The target was a tail fiber protein from an unclassified Caudoviricetes phage.

Target sequence: MIEKLMIGVRSLPRKTAEIATKVNEIIDSLGSSNILGGYANYINGNVTPISIPANTETKLTLDASTGVIVDELPDGVTNIWDSTTSQFDFSELAIGDRVRVRVDASISNTGFDESYKMDLVVGVGSAGEFALPLAAGNRLFSGTSPISRYNGFYIGSQALIDNPAEIRIETTDTASAFLIDLYVEVDRKSA

Starting minibinder sequence: MVRMYRMDGDDNLEEFEVDPDDLEEMPEGMRERVFEDAQGRRVRLFWPPNPGPEPRDFYYYYEDD

The predicted pose of the binder on its target:
């Protein structure tokens, strides 16, 4: 949202008022463009934790069988998560779009002072595949450790559009984990 | 009394005791999952239903304790 123009002068000549009117027209136009932003929410219907061998990067899954919100996504984006593959699908996005993800997960382990790393891996299967950090910690509590993290990135290349993304975790201890919930914001650069 | 844990969005763990009768009066719409952790303990995990960008707090307790 663009803030209202502040005019710090005690009087506005007619030309200055015309400028303020034009600026407000631009602001109103940008407000109409705000329909380019939206979100989705995906809730995991699968409560069975996934086994995570120690020091082994493991893909996390979410079947989105309950509580899906996708009708708040911006125009031209109908869905952003494929429950069959448990991967993000950015094929309806364009270069310059921004994606932000809040990932909620639960990690369980039995060790003491163990660590974890959770990444969003984009461009999966392409030469442009790389990992974006979502979460990390070096004090996993023996037992259950729920986490919630929010991070974002821009769609910077065609490889991210043409190839899926997924969430991977690695732990220093043998562990189990599951995704609880994904909240995904999408901000389109243009229609 | 039930030993309750709260994990916040900065990985701070808080521990406190709750009257079992208060657990039976959870607000409508509170989401929950019951699962078995890596130690084989039955865990009830719950959180407020509000979707949004902010990292959220999680509450949980071990039903076997």
């Amino acid at each position: 949202m663009i803030e209202k123009l502040m005019i710090g002068v005690r009087s506005l000549p007619r030309k200055t008022a015309e400028i303020a009117t034009k600026v407000n027209e631009i602001i109103d136009s940008l407000g109409s463009s705000n329909i380019l932003g939206g979100y989705a929410n995906y809730i995991n219907g699968n409560v069975t934790p996934i086994s995570i061998p120690a020091n082994t990067e493991t893909k996390l899954t979410l079947d989105a069988s309950t509580g899906v919100i996708v009708d708040e996504l911006p125009d031209g984006v109908t869905n952003i998560w494929d429950s069959t593959t448990s991967q993000f699908d950015f094929s309806e996005l364009a270069i310059g779009d921004r994606v932000r993800v809040r990932v909620d997960a639960s990690i369980s382990n039995t060790g003491f002072d163990e660590s974890y790393k959770m990444d969003l891996v984009v461009g999966v299967g392409s030469a442009g595949e790389f990992a974006l950090p979502l979460a990390a910690g070096n004090r996993l509590f023996s037992g259950t450790s729920p986490i919630s993290r929010y991070n974002g990135f821009y769609i910077g290349s065609q490889a991210l559009i043409d190839n899926p993304a997924e969430i991977r975790i690695e732990t220093t201890d043998t562990a189990s984990a599951f995704l609880i919930d994904l909240y995904v914001e999408v901000d389109r650069k243009s229609a | 009394m039930v030993r309750m844990y709260r994990m916040d969005g900065d990985d701070n763990l808080e521990e406190f005791e709750v009257d079992p009768d208060d657990l039976e009066e959870m607000p409508e719409g509170m989401r929950e999952r019951v699962f078995e952790d890596a130690q084989g303990r039955r865990v009830r995990l719950f959180w407020p239903p509000n979707p949004g960008p902010e990292p959220r707090d999680f509450y949980y307790y071990y039903e076997d304790d």

All structures and outcomes below were predicted computationally, and none was tested experimentally.

## Trial 1: L13D/R31E/P53F

L13D/R31E/P53F likely made the starting design a much looser binder. L13 had rested against target F141, R31 had grazed target I43, and loop residue P53 had lain against target Y150 and Y183. The variant could not be placed reliably. Putting charge beside a phenylalanine or bulk beside the tyrosines may have been costly, but the effects were not separated.

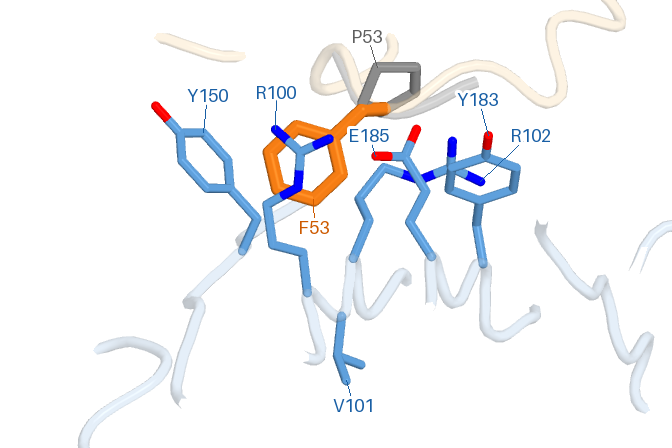
P53F near target R102, Y150 and Y183, with the old side chain in gray, the new one in orange and target residues in blue. Each close-up shows one of several predicted models, with close polar atoms joined by dashes; only those that persist from model to model count as bonds in the text.

## Trial 2: F35M/Q39R

With F35M/Q39R introduced, predicted affinity fell. In the binder's third strand, F35 had touched target T144 and F178, whereas methionine reached only F178. In the following loop, R39 kept the hydrogen bond to target S142 but lost the glutamine's contact with T110. Either loss could have contributed.

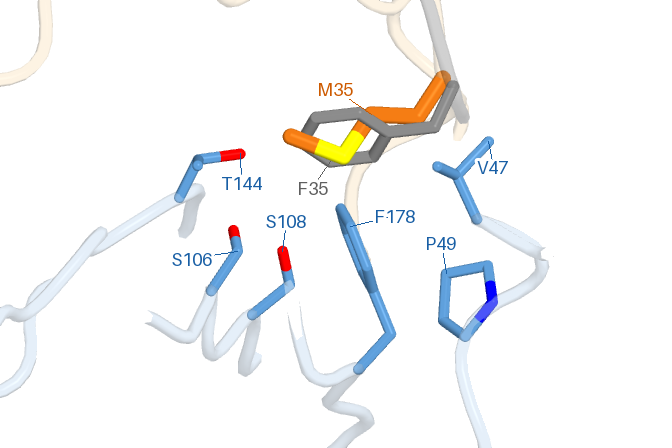
F35M with target V47, T144 and F178.

## Trial 3: M7P/D10S/D11G

When M7P/D10S/D11G was made, modelled binding went down. Proline, generally ill suited to strands, kept M7's contact with target P146 but not those with F141 and S145. Glycine removed D11's salt bridge to target R149, and the backbone hydrogen bond from binder G9 to that arginine also disappeared. Position 10 had no stable contact either way. A new hydrogen bond between binder N12 and target R139 apparently did not compensate.

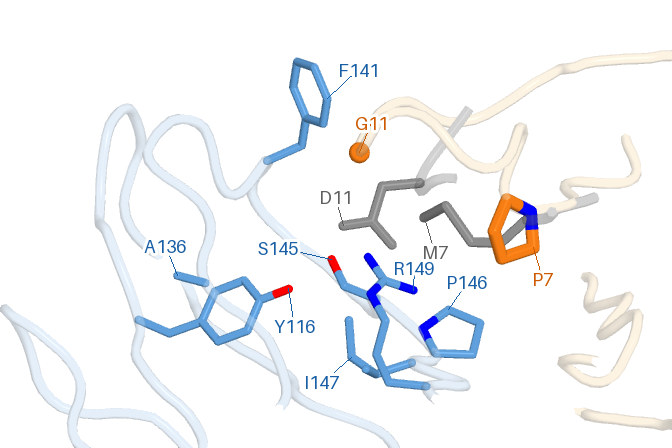
M7P and D11G with target F141, S145, P146 and R149.

## Trial 4: E36V

The predicted effect of E36V on binding was neutral, and it was not kept. Both side chains only brushed target P49, suggesting that this third-strand position contributed little.

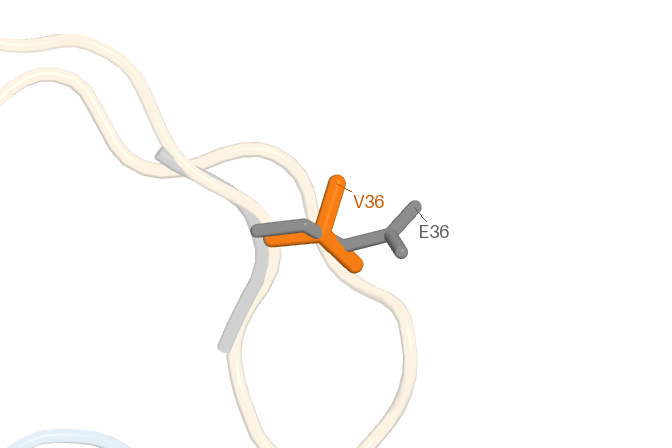
E36V, with no target residue close enough to be drawn.

## Trial 5: A38P/Y60A

A38P/Y60A pushed predicted binding sharply downward. Loop residue A38 had sat against target S108 and N109. Y60, in the fifth strand, had contacted target T144 and P146 and hydrogen-bonded to the T144 backbone. No dependable complex emerged. Alanine could not supply the tyrosine's ring or hydroxyl, and proline may also have distorted the loop.

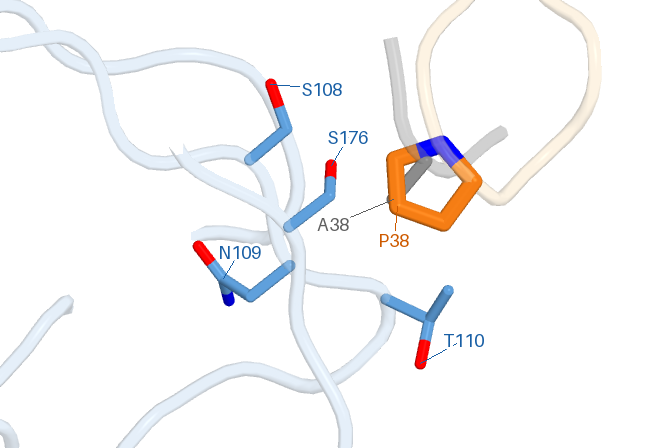
A38P with target S108, N109, T110 and S176.

## Trial 6: F35Y/A38G/R56E

F35Y/A38G/R56E likely loosened binding. Y35 kept target F178, gave up T144, and gained V47 and a hydrogen bond to S106. G38 only skimmed target S108 and S176. The charge reversal at loop position 56 traded salt bridges with target D104 and D181 for one with R102, leaving the glutamate near the like-charged D104. The backbone bond to target S148 survived, and binder N50 gained one to R102. This patch of mixed charge plausibly offered either sign both attraction and repulsion.

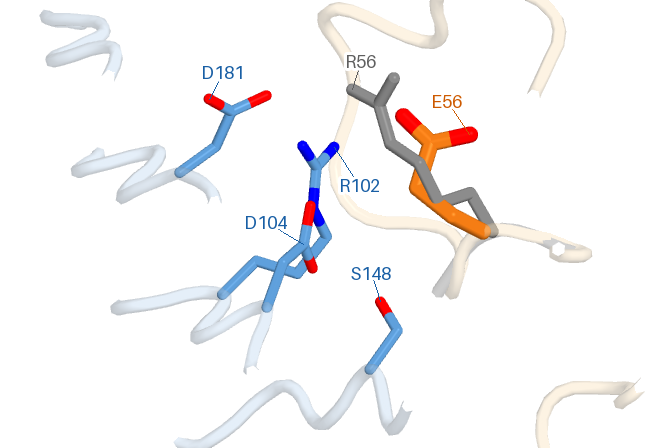
R56E with target R102, D104, S148 and D181.

## Trial 7: Y5R/A38E

With Y5R/A38E introduced, computed affinity rose, and this variant replaced the starting design as the incumbent. Position 5, in the first strand, made no lasting contact before or after. E38 retained the alanine's contacts with target S108 and N109, added a backbone hydrogen bond to S108, and reached and hydrogen-bonded to S176. A polar residue plausibly suited these polar neighbors, although an indirect contribution from Y5R could not be excluded.

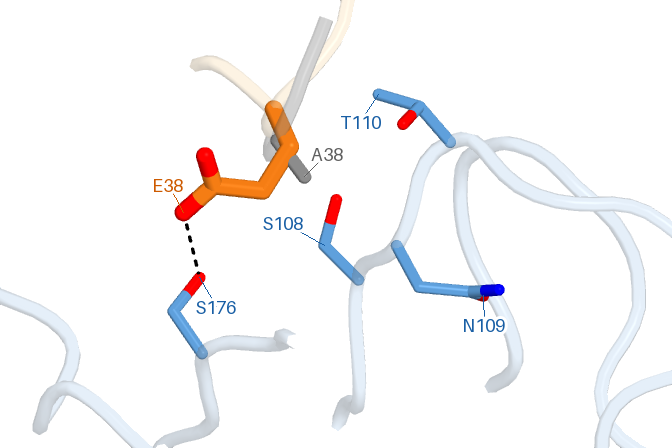
A38E with target S108, N109, T110 and S176.

## Trial 8: R33Y/P53S

When R33Y/P53S was made, predicted binding dropped steeply. In the third strand, Y33 preserved the arginine's contact with target V47 and its hydrogen bond to the N44 backbone, and added I180. S53 kept target Y150 but lost Y183. Nearby, binder P55 lost target Y150, and binder R56 no longer lay against D104. The losses clustered around position 53, suggesting that its proline had helped seat the loop.

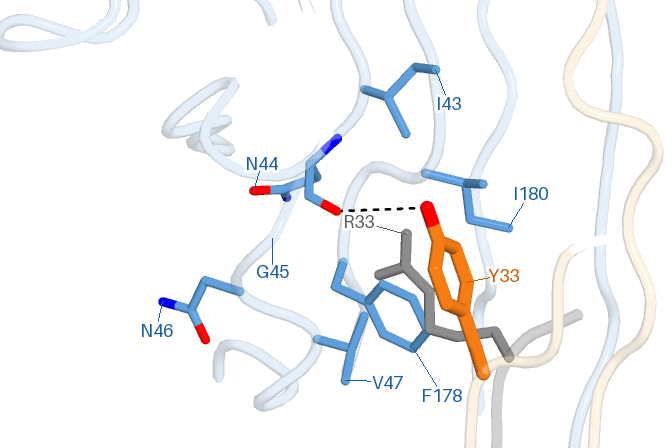
R33Y with target N44, V47 and I180.

## Trial 9: P48D

The modelled effect of P48D was favorable, and it was carried into the incumbent. Neither residue at this loop position engaged the target consistently. Binder R56 settled against target R102, while contacts lapsed between binder M7 and target S145, binder D37 and target T144, and binder P55 and target Y150. These shifts did not explain the gain.

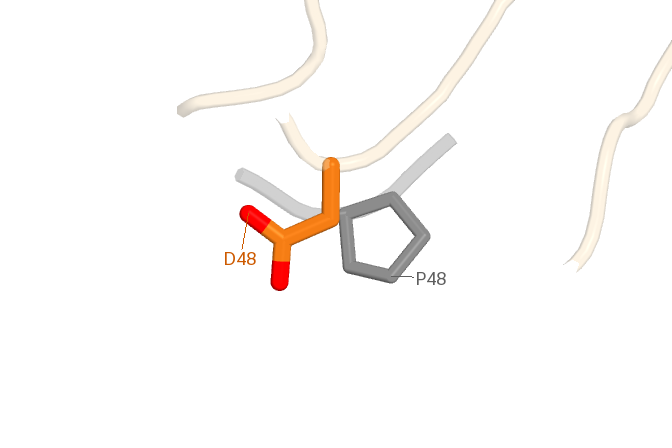
P48D, with no target residue near enough to be shown.

## Trial 10: R33L

R33L pushed computed binding far downward. R33 had touched target V47 and hydrogen-bonded to T66 and the N44 backbone. Leucine could form neither bond, and the variant had no convincing bound position. Those polar links may have mattered in this particular sequence background.

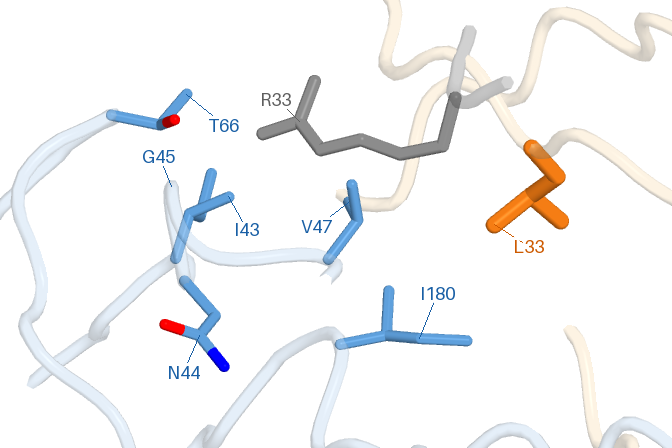
R33L laid onto the earlier design's pose, with target N44, V47, T66 and I180.

## Trial 11: M7L

M7L likely made the binder looser than the incumbent. Leucine kept the methionine's contacts with target F141 and P146 and added S145. Elsewhere, binder F58 gained target I147 and binder P51 lost target I69. The contacts offered no clear explanation, though the flexible, unbranched methionine may have fitted better.

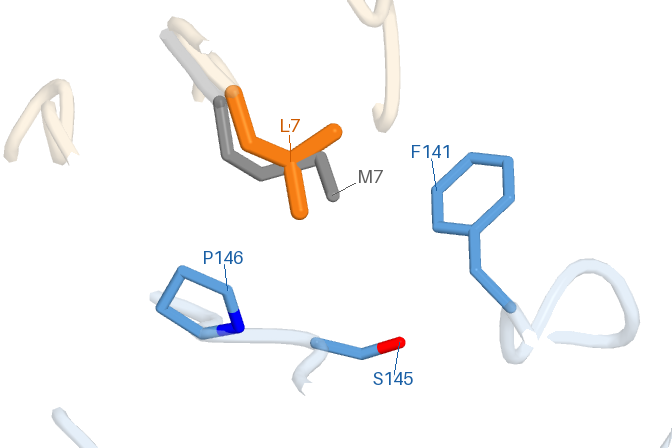
M7L with target F141, S145 and P146.

## Trial 12: E36V

With E36V introduced into the current incumbent, predicted affinity held steady, and the mutation was again left out. Position 36 still only grazed target P49. A restored hydrogen bond between binder D37 and target T144 brought no evident benefit.

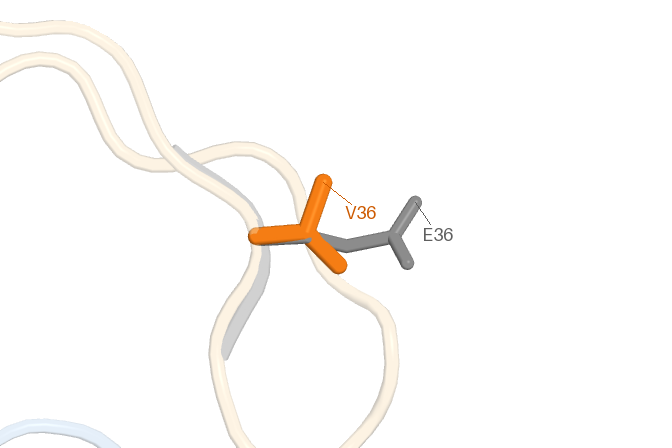
E36V, with no target residue within drawing distance.

## Trial 13: D10G/F35L

When D10G/F35L was made, modelled binding declined. G10 lost a marginal contact with target R149. F35 had spanned target V47, T144 and F178, but leucine held only F178. Binder Y60 also stopped resting against T144, while binder E38 gained target A175. Every replacement of F35 lost T144, suggesting a good fit for phenylalanine, although none was tested alone.

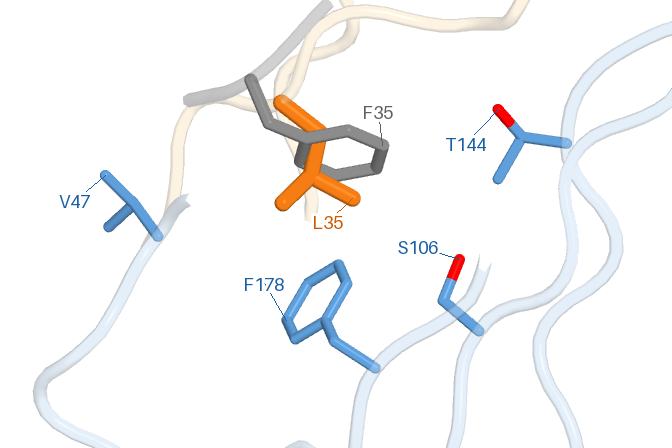
F35L with target V47, T144 and F178.

## Trial 14: P55E/Y62T

The predicted effect of P55E/Y62T was detrimental. Loop residue P55 had touched only target S148, while glutamate added R149, Y150 and a hydrogen bond to the Y150 backbone. In the fifth strand, the shorter T62 lost the tyrosine's hydrogen bond to the target T144 backbone. Losing that bond, or the proline's rigidity, may have outweighed the new contacts.

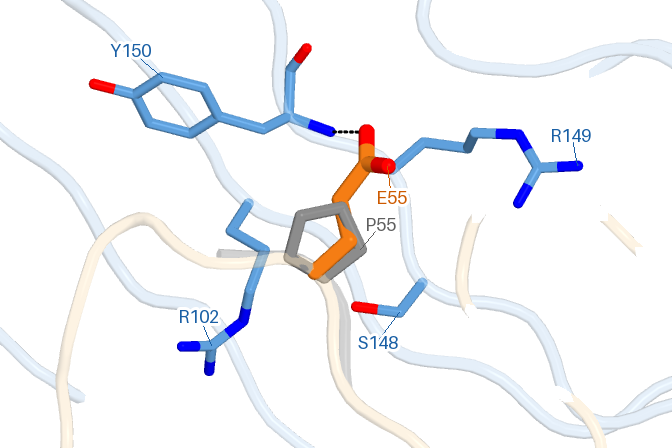
P55E with target S148, R149 and Y150.

## Trial 15: E14T/M26P/R33L

E14T/M26P/R33L pushed predicted binding upward, and the variant became the incumbent. Positions 14 and 26, in the second strand and a loop, had no persistent target contact before or after. L33 gave up the arginine's hydrogen bonds and lay against the hydrophobic target residues V47 and I180, while binder R31 took over the bond to target T66. Binder W47 and F58 gained target I43 and I147, respectively, and binder E38 lost target T110.

Because R33L alone had been strongly unfavorable, the gain evidently depended on one or both companions. They may have acted through the binder's own fold, as threonine favors strands and proline stiffens loops.

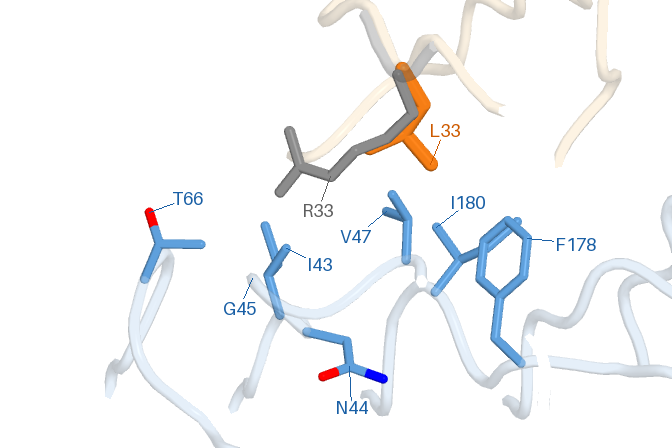
R33L with target V47, T66 and I180.

## Trial 16: E38G/F58L

E38G/F58L likely left binding neither tighter nor looser, and it was not adopted. G38 kept the backbone hydrogen bond to target S108 but lost the glutamate's other contacts. In the fifth strand, L58 retained target P146 and I147 but not D104, S148 or I180. New hydrogen bonds from binder D37 to target T144 and from binder Q39 to the target N109 backbone may have compensated, along with Q39's return to T110. Neither original side chain appeared indispensable here.

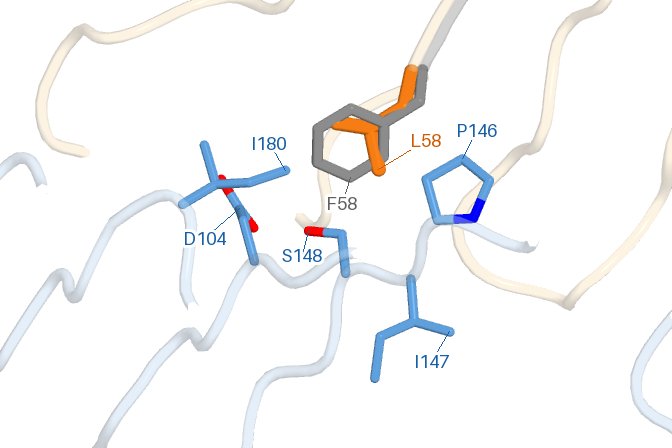
F58L with target D104, P146, I147, S148 and I180.

## Trial 17: W47M/R56D/F58K

With W47M/R56D/F58K introduced, computed affinity fell sharply. W47, in the fourth strand, had covered target I43 and I180 and hydrogen-bonded to D181. R56 had contacted target R102 and S148, and F58 had lain across a largely nonpolar patch including target P146, I147 and I180. The variant's placement was too uncertain to interpret. Removing both aromatic rings and putting a charge on that patch were plausible causes.

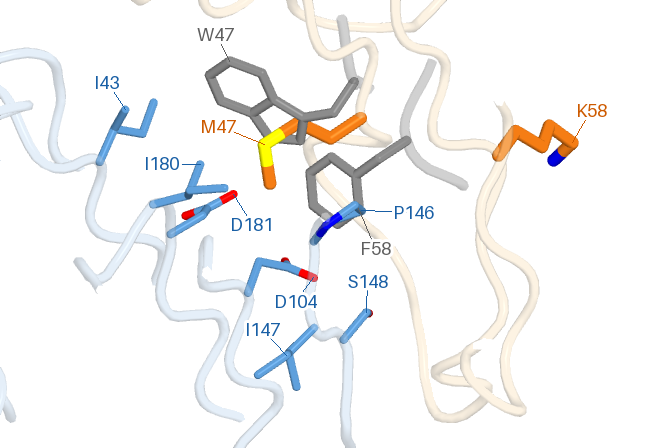
W47M and F58K with target I43, P146, I147, I180 and D181.

## Trial 18: D10H/P49D/Y60G

When D10H/P49D/Y60G was made, predicted binding went down greatly. H10, like the aspartate, only brushed target R149. Binder loop residue P49 had lightly touched target N41, I43 and D181, and its replacement put a negative charge near D181. G60 lost all of the tyrosine's contacts with target T144 and P146.

Binder R31, E38 and W47 also lost links to target T66, S108 and I43, respectively. Binder V43 gained target T144, and binder R56 regained salt bridges to D104 and D181, without rescuing the design. Charge repulsion and the missing tyrosine may both have contributed.

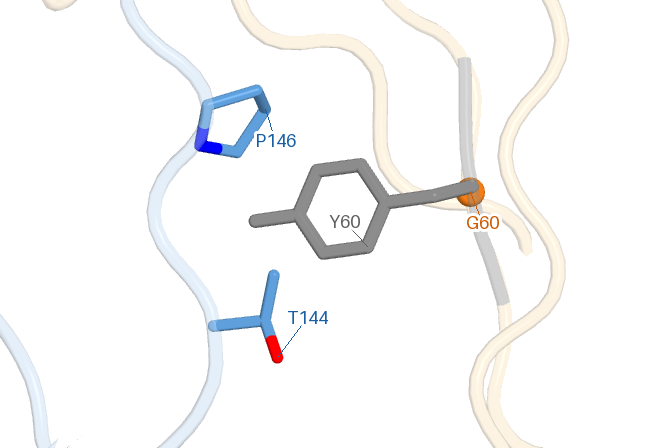
Y60G with target T144 and P146.

## What the predictions favor

The best design came from trial 15 and carried Y5R/E14T/M26P/R33L/A38E/P48D. It was predicted to bind far better than the start, with a confidently modelled interface.

Final sequence: MVRMRRMDGDDNLTEFEVDPDDLEEPPEGMRELVFEDEQGRRVRLFWDPNPGPEPRDFYYYYEDD

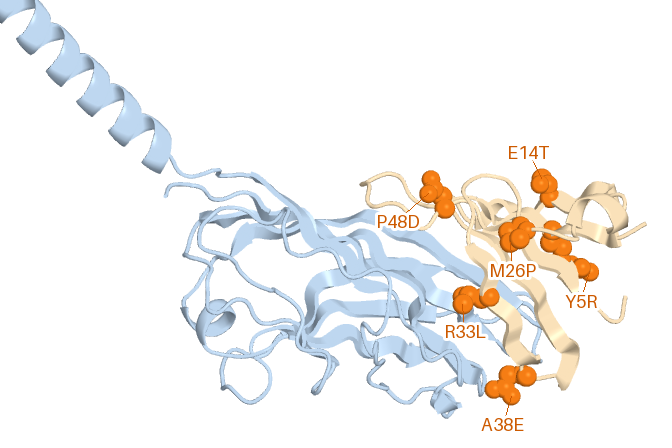
The whole final complex, with the target in pale blue, the binder in pale orange and side chains differing from the start as orange spheres.

The predictions favored hydrophobic side chains across the target's exposed strands: binder F35 against V47, T144 and F178, W47 against I43 and I180, and M7, L45 and F58 around P146. Leucine was tolerated at 58 alongside E38G, but was disfavored at 7. At 33, it was favored only together with E14T/M26P.

They also favored tyrosines at binder positions 60 and 62 to reach the target T144 backbone, and proline at 53 against target Y150 and Y183. Polar contacts completed the interface, joining binder D11 to target R149, R31 to target T66, Q39 to target S142, and the replaceable E38 to target S108 and S176. The binder backbone at 9, 52 and 56 bonded to target R149, R102 and S148, respectively.

The predictions argued against shrinking Y60 or Y62, replacing F35 or P53, placing a charge at 58, or putting acidic residues at 49 or 56 near target D181 and D104. These cautions all came from combined mutations, so individual effects remained uncertain. Extra contacts did not reliably improve predicted binding, whereas P48D improved it with no stable target contact of its own.